# Designing a minibinder against a fungal thioredoxin

The target is thioredoxin from Fungi incertae sedis.

Target sequence: MVQSVTSLSALQELISSGKPVAIDFYAVWCGPCKAISPKFEQWAAKYTGVTFIKVDVDQAAEIAGAMQITAMPTFMFFKDGKKVETVVGADPSKVEAAIAQIA

Starting binder sequence: DVFDRGRRELRRLVDEARRSGKVSPEDIEKFERRFEYLRGDYRVLVREQGEAPAAEEIRRYLADLFRDIRRALQ

The two are predicted to dock like this:
């Protein structure tokens, strides 16, 4: 299940929790974001050892600023509290490869 | 350049929104950020699909943005 996060402190706690984290940065007006969202939900069910998060850049501008998001969708992948990969754009093969890398 | 024309239109609408008092500073900021995200999206689309298809898609997204600003001004 992909969980919504709106607080930077809550996001930082999840990143530091010890499980790998995959984050979908999106906006409701973003067509490509909507197109890939069902795949991200499917991956959340497949990679159960990874914490899946979504962040609405308009509802969580503080997070978007802190993470320097400049295009949507952007996916970020963390392992052991450190960023491993960033995928910019709605490329499902690149996104799943990054998930597998941290899983 | 689609973003040259788009920036002039954005400036015009944002200036009107500020003068009108009908649109909150927070919403104006969201509209301005949306424009900048679309500039980033264009670069990705050009890389993935080529200039002509990317420009066509971005023109639709810019039209959606401007329509949303105009609605906020009504």
């Amino acid at each position: 299940m992909v969980q919504s996060v709106t607080s930077l402190s809550a996001l930082q706690e999840l990143i530091s929790s010890g499980k790998p984290v995959a984050i979908d940065f999106y906006a409701v007006w973003c067509g490509p974001c909507k197109a890939i969202s069902p795949k991200f939900e499917q991956w959340a069910a497949k990679y159960t050892g990874v914490t899946f998060i979504k962040v609405d850049v308009d509802q969580a501008a503080e997070i978007a600023g802190a993470m320097q998001i400049t295009a949507m969708p952007t996916f970020m992948f963390f392992k052991d509290g450190k960023k491993v990969e960033t995928v910019v754009g709605a490329d499902p093969s690149k996104v799943e490869a990054a998930i597998a890398q941290i899983a | 350049d689609v973003f040259d024309r788009g920036r002039r239109e954005l400036r015009r609408l944002v200036d009107e929104a500020r003068r009108s008092g009908k649109v909150s500073p927070e919403d104006i900021e969201k509209f301005e950020r949306r424009f900048e995200y679309l500039r980033g999206d264009y670069r990705v689309l050009v890389r993935e699909q080529g200039e002509a298809p990317a420009a066509e898609e971005i023109r639709r997204y810019l039209a959606d943005l401007f329509r949303d600003i105009r609605r906020a001004l009504q």

All structures and binding outcomes here are computed predictions, not measurements.

## P25R, D41N and L45R

How does the mutant with P25R, D41N and L45R stack up against the starting design on predicted binding?

Result: Ahead of it. All three substitutions sit in the binder's second helix. Asn41 keeps the hydrogen bond that aspartate makes to the backbone of target Met72, while the longer Arg45 reaches target Pro32, which leucine does not. Position 25 has no steady contact either way. Elsewhere, binder Leu38 now rests on target Trp29, and binder Tyr61 hydrogen-bonds to the backbone of target Gly31. The broader interface plausibly explains the gain, though no single substitution can take the credit. This mutant becomes the working design.

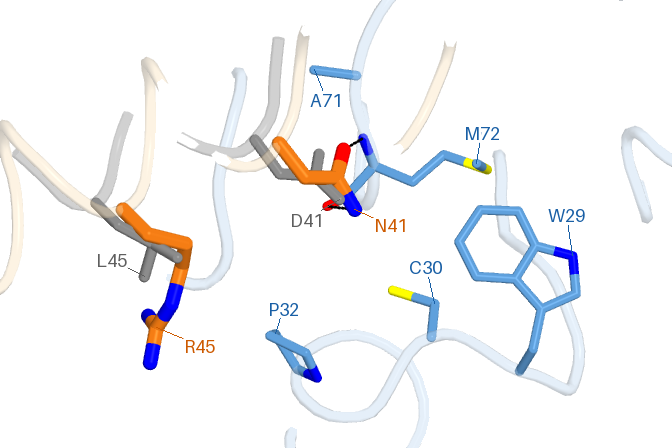
D41N and L45R near target Trp29, Pro32 and Met72, with old side chains in gray, new ones in orange and target residues in blue. These views use one predicted model apiece and draw its polar contacts as dashes; the text follows the consensus of the predictions, so the two can differ.

## R33K, R34F and V44A

What is the expected binding outcome of R33K, R34F and V44A?

Result: Probably diminished binding. The binder adopts a different pose. Its Arg34 lies against target Trp29, but Phe34 meets target Ala61 and Ala64 instead. Binder position 33 moves from grazing target Asp58 and Ala61 to resting on Gly65 and Gln68, and binder position 44 leaves the edge of target Ala71, Val88 and Gly89 for Trp29. The new arrangement apparently fits less well, and the working design stays.

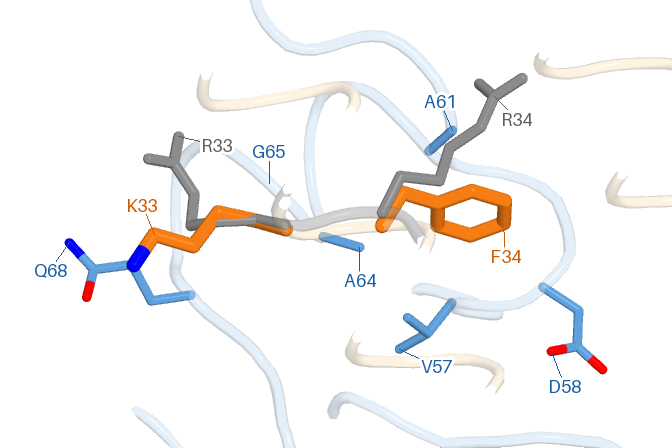
R34F and R33K near target Ala61, Ala64, Gly65 and Gln68, with the old binder laid onto the new pose.

## R34L, Y37L and N41L

Would you rate R34L, Y37L and N41L together as positive, negative or null for predicted affinity?

Result: Strongly negative, most likely. The binder can no longer be placed reliably. In the working design, Arg34 and Tyr37 both lie against target Trp29, with Tyr37 also covering target Val57, Ile69, Thr70 and Met72. Leucine lacks the reach of arginine and the broad ring of tyrosine, and its side chain cannot replace the hydrogen bond from binder Asn41. Any of these losses could matter.

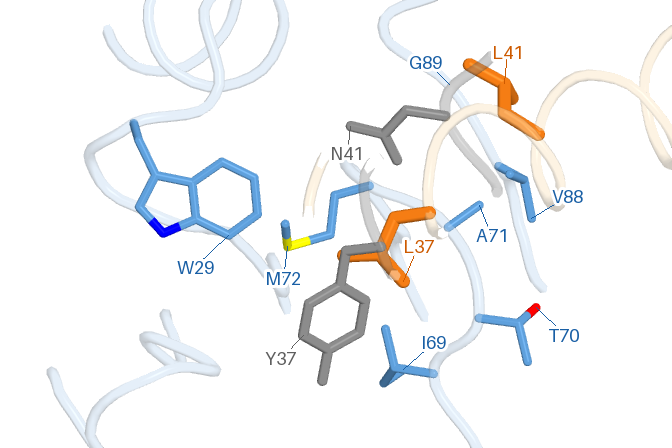
Y37L and N41L near target Trp29, Ile69, Thr70 and Met72.

## E29D

Could E29D cost the binder some of its predicted grip on the target?

Result: No, the modelled grip stays about as before. This second-helix substitution shortens the side chain and keeps its charge, and neither version contacts the target steadily. A hydrogen bond appears between binder Glu48 and the backbone of target Ala90, without a clear benefit. E29D is not carried forward.

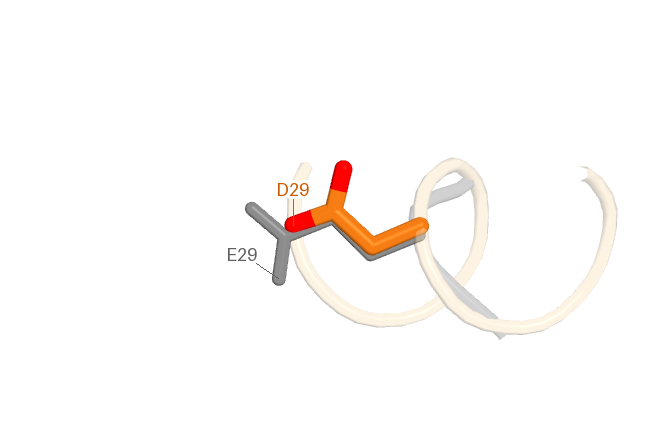
E29D, with no target residue close enough to be drawn.

## N41D, V44R and Y61D

Hypothetically, would N41D, V44R and Y61D make this binder worse at binding or better?

Result: Far worse, by prediction. No trustworthy pose emerges. Aspartate at binder position 41 bonds to target Met72 in the starting design, so it can fit there. V44R puts a long, charged side chain beside target Ala71, Val88 and Gly89, where it may be a poor match, and Y61D removes the tyrosine that bonds to target Gly31. This mutant cannot separate their effects.

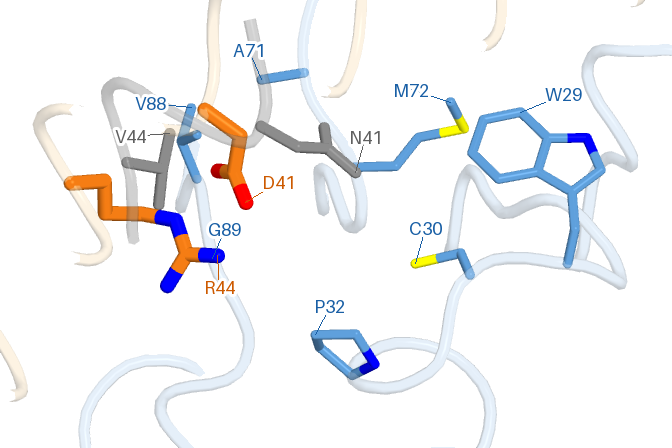
V44R and N41D near target Ala71, Met72, Val88 and Gly89.

## R33P, N41I and R45L

If the working design acquires R33P, N41I and R45L, which way does predicted binding move?

Result: Sharply downward, most likely. The complex is too uncertain to show new contacts. Isoleucine has no polar side-chain group to bond with the backbone of target Met72, and R45L removes the arginine that reaches target Pro32. Binder Arg33 only skims the target, but proline there may disturb the helix that carries most of the interface.

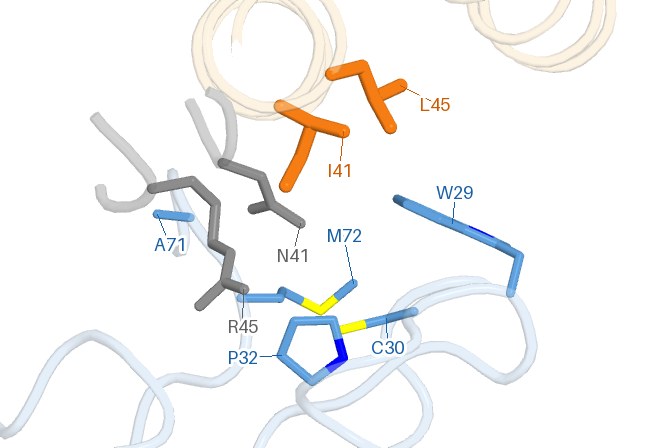
N41I and R45L near target Trp29, Pro32 and Met72.

## E36P

How does the E36P mutant compare with the working design on predicted binding?

Result: Far behind it. Glutamate and proline both just brush target Thr70, so the contact changes lie elsewhere: binder Leu38 loses target Trp29, while binder Asn41 gains contact with target Ala71. Proline lacks the backbone NH that a helix uses for hydrogen bonding, and in this sequence it may shift the second helix against the tryptophan. The working design is unchanged.

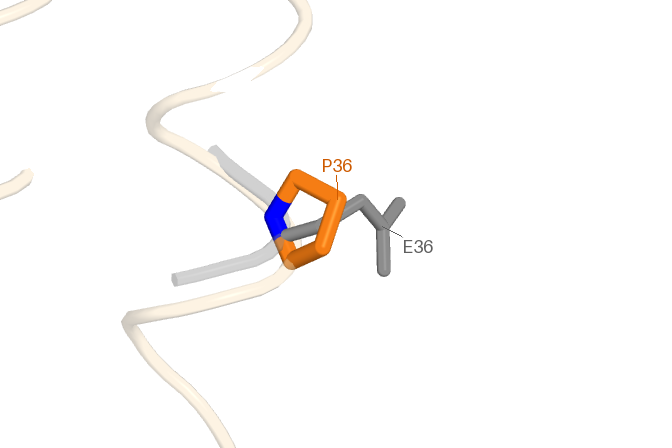
E36P, with no target residue near enough to appear.

## D27A, E36R and V44E

What should we expect for binding from D27A, E36R and V44E?

Result: Probably much diminished binding, in the prediction. Binder position 27 still has no steady contact, and position 36 still only grazes target Thr70. Binder Glu44 presses against target Val88 more than valine does, bringing a charge to a nonpolar side chain. Meanwhile binder Arg45 loses target Pro32, and binder Tyr61 loses its bond to target Gly31. The mismatch and these losses may all contribute.

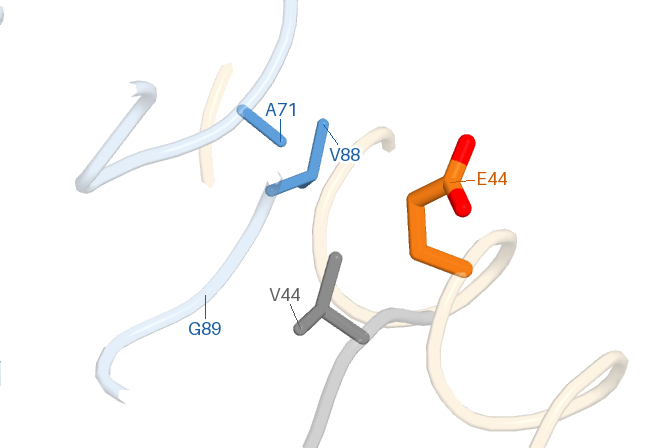
V44E near target Ala71, Val88 and Gly89.

## K30E, N41E and Y61D

Is the combination of K30E, N41E and Y61D positive, negative or null for predicted affinity?

Result: Very negative, most likely. No dependable binding arrangement is found. Binder Lys30 lies against target Asp58, so glutamate there would bring like charges together. Binder Glu41 may be too long for the spot where asparagine meets the backbone of target Met72. The tyrosine that bonds to target Gly31 is also gone, and the blame cannot be divided.

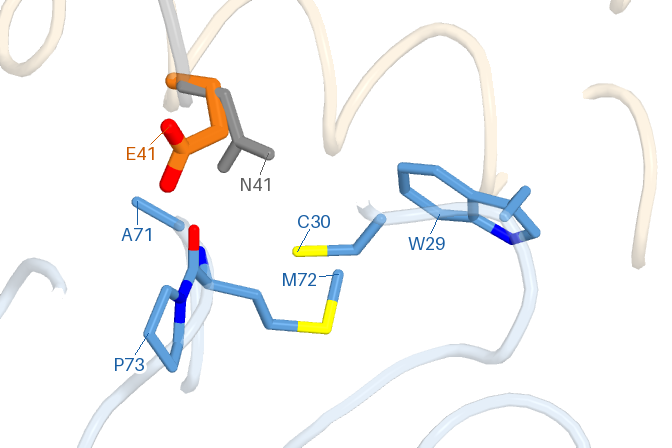
N41E near target Trp29, Ala71 and Met72, with the mutant laid onto the earlier design's pose.

## R7E, E36P and Q49M

Could R7E, E36P and Q49M loosen the binder's predicted grip?

Result: No, the modelled grip tightens. Binder positions 7, in the first helix, and 49, in the second, have no steady target contact before or after, and position 36 still just brushes target Thr70. The contacts do not explain the gain. Since E36P alone does badly, one or both of its companions evidently change the outcome, perhaps through the binder's own fold. All three enter the working design.

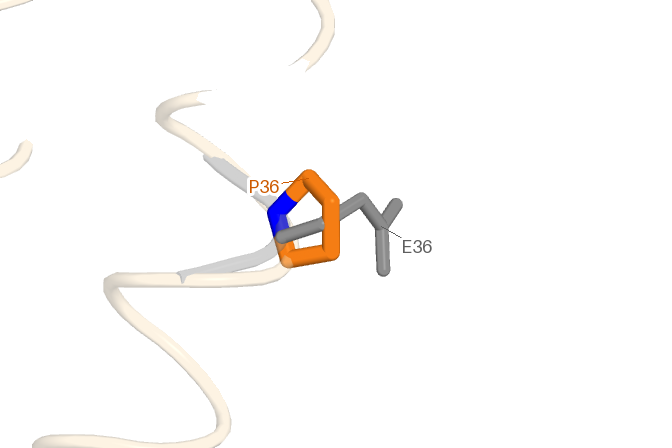
E36P, with no target residue within drawing distance.

## Y42F

Would Y42F be expected to make the binder worse or better?

Result: Much worse in predicted binding. The substitution removes only a hydroxyl from the second helix, and neither ring holds steady contact with the target. Neighboring binder Asn41 even gains contact with target Ala71 and Met72, so the interface offers no clear explanation. The hydroxyl may matter within the binder, and Tyr42 stays.

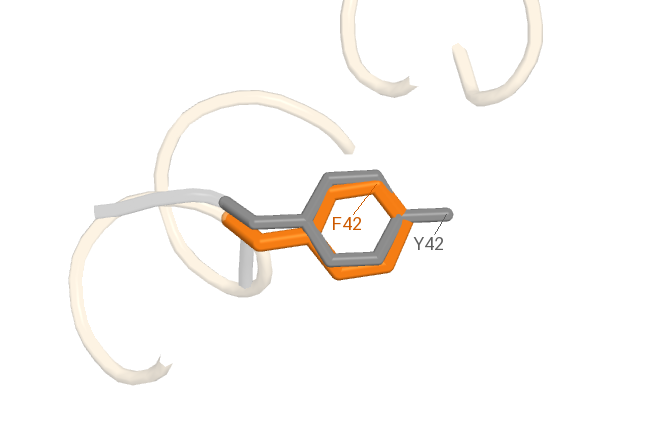
Y42F, with no target residue close enough to show.

## E29D, A55I and F66H

Suppose the working design takes on E29D, A55I and F66H: where does predicted binding go?

Result: Steeply downward, most likely. None of these positions contacts the target steadily, before or after. E29D is roughly neutral on its own in the earlier working design, so suspicion falls on the two third-helix substitutions. A bulkier Ile55 or a more polar His66 could upset the binder's internal packing.

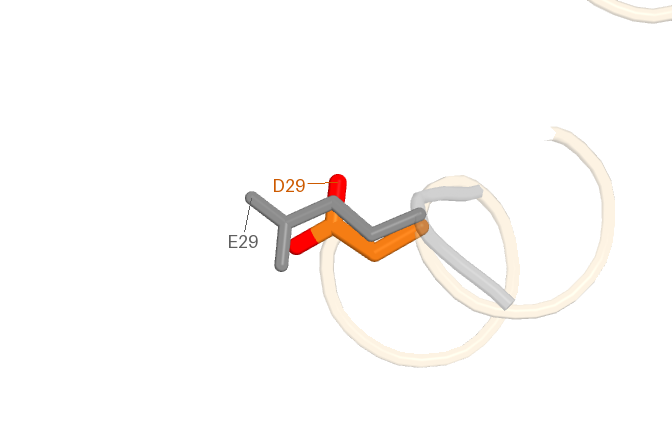
E29D, with no target residue near enough to be included.

## K30R, R34N and E48L

Where does the mutant with K30R, R34N and E48L stand against the working design on predicted binding?

Result: Far behind it. Its position on the target is uncertain. In the working design, Lys30 meets target Asp58, Arg34 lies on target Trp29, and Glu48 now bonds to the backbone of target Ala90. K30R preserves the charge, but asparagine offers the tryptophan less surface, and a leucine side chain cannot hydrogen-bond. Those two seem the likelier causes.

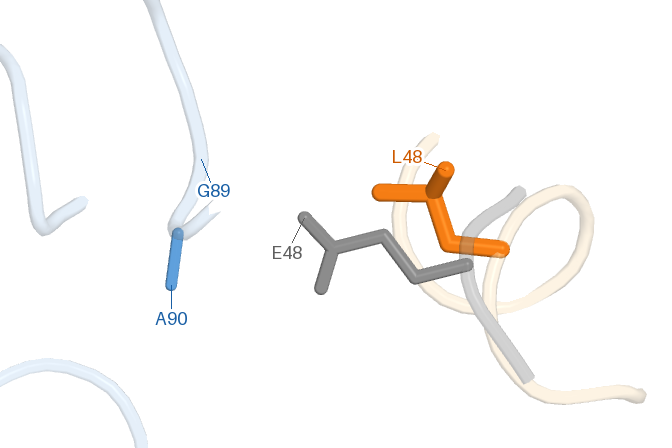
E48L near target Gly89 and Ala90, with the mutant laid onto the earlier design's pose.

## Y37I

What binding outcome is expected from Y37I?

Result: Probably a large drop in modelled binding. Binder Tyr37 spans target Trp29, Val57, Ile69, Thr70 and Met72. Isoleucine keeps Trp29 and Met72 and picks up Ala71, but gives up the rest, and binder Arg45 loses target Pro32. This lone substitution suggests that being hydrophobic is not enough: this largely nonpolar patch seems to need the reach and flat face of a ring.

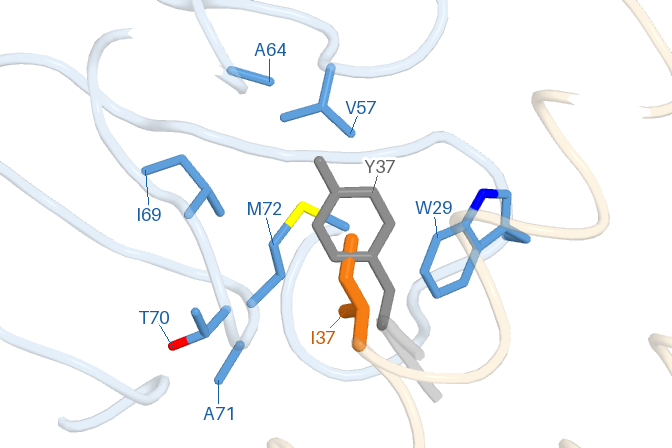
Y37I near target Trp29, Val57, Ile69, Thr70, Ala71 and Met72.

## V44L, R45N and E48G

How would you rate V44L, R45N and E48G for predicted affinity: positive, negative or null?

Result: Heavily negative, most likely. The prediction settles on no reliable pose. Binder Asn45 may be too short to reach target Pro32, and Gly48 has no side chain to bond with target Ala90. Glycine also tends to weaken helices. Leucine may crowd target Val88 where valine only skims it, though none of these effects is isolated.

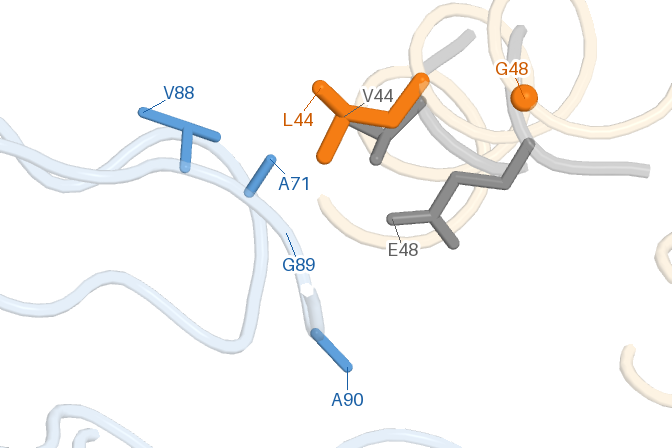
V44L and E48G near target Ala71, Val88, Gly89 and Ala90.

## K30Y, R34Q and E48K

Might K30Y, R34Q and E48K cost the binder some predicted grip?

Result: Yes, the modelled grip loosens greatly. With no credible complex, we can reason only from the old contacts. K30Y removes the positive charge beside target Asp58, R34Q shortens the side chain on target Trp29, and E48K replaces a hydrogen-bond acceptor with a donor at the backbone of target Ala90. Each is a plausible cost.

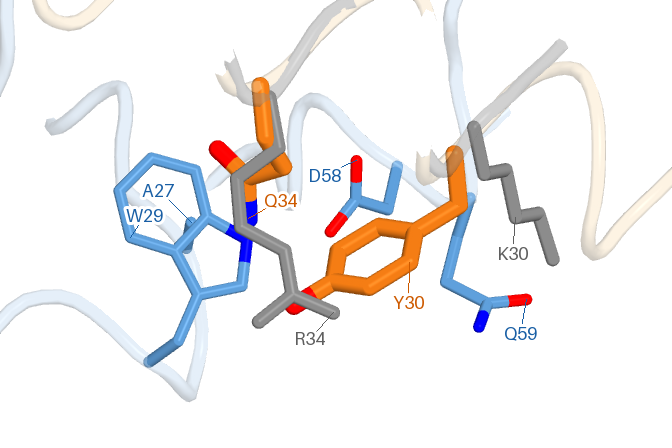
K30Y and R34Q near target Trp29 and Asp58, with the mutant laid onto the earlier design's pose.

## Y61D

Hypothetically, would Y61D alone make this binder worse at binding or better?

Result: Better, by prediction. Binder Tyr61, in the third helix, bonds to the backbone of target Gly31, whereas Asp61 makes no steady contact. That bond is evidently dispensable, though the contacts do not explain the improvement. Y61D also appears in two poorly performing mutants of an earlier working design, so a group's failure need not condemn each member. The substitution is kept.

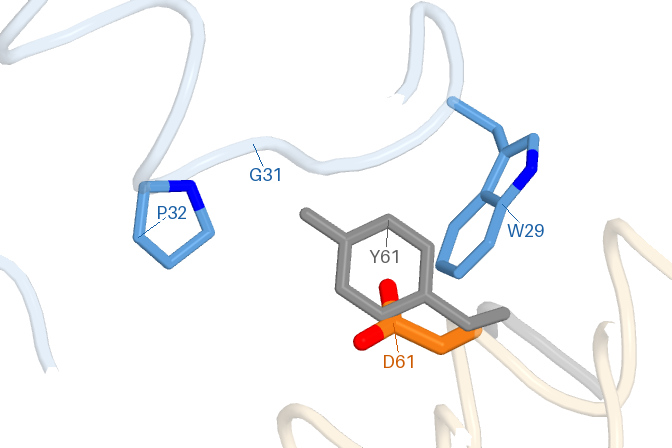
Y61D near target Trp29, Gly31 and Pro32.

## What this target wants from a binder

The best design overall carries R7E, P25R, E36P, D41N, L45R, Q49M and Y61D. It is predicted to bind far better than the start, with a confidently modelled interface.

Final binder sequence: DVFDRGERELRRLVDEARRSGKVSREDIEKFERRFPYLRGNYRVRVREMGEAPAAEEIRRDLADLFRDIRRALQ

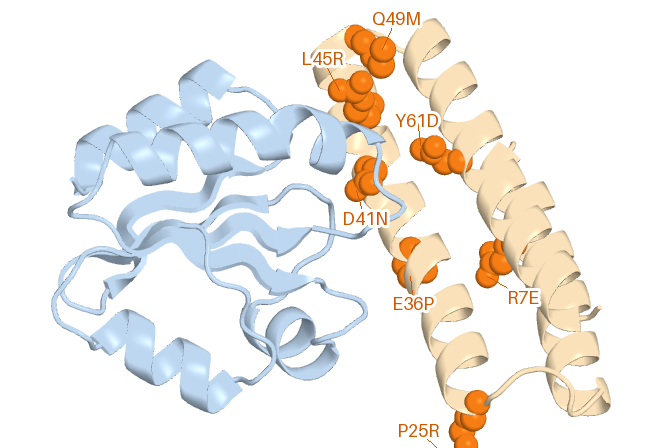
The whole final complex, with the target in pale blue, the binder in pale orange and side chains that differ from the start as orange spheres.

The predictions favor an interface carried by the binder's second helix. The clearest preference is for tyrosine at position 37, spread across target Trp29, Val57, Ile69, Thr70 and Met72. The binder's long Arg34 and nonpolar Leu38 add further cover for that tryptophan.

Around this center, they favor a short polar side chain, asparagine, at binder position 41 for the backbone of target Met72, a positive lysine at 30 beside target Asp58, a long arginine at 45 on target Pro32, and a glutamate at 48 for the backbone of target Ala90. These preferences are less certain, since they rest on contacts and grouped substitutions.

The predictions disfavor mutants that swap the binder's Asn41 or Glu48 for nonpolar residues or replace its Val44. Away from the interface, they favor keeping binder Tyr42 and, more tentatively, Ala55 and Phe66. Proline at binder position 36 is disfavored alone yet favored with R7E and Q49M, so a substitution is best judged in the sequence that will carry it.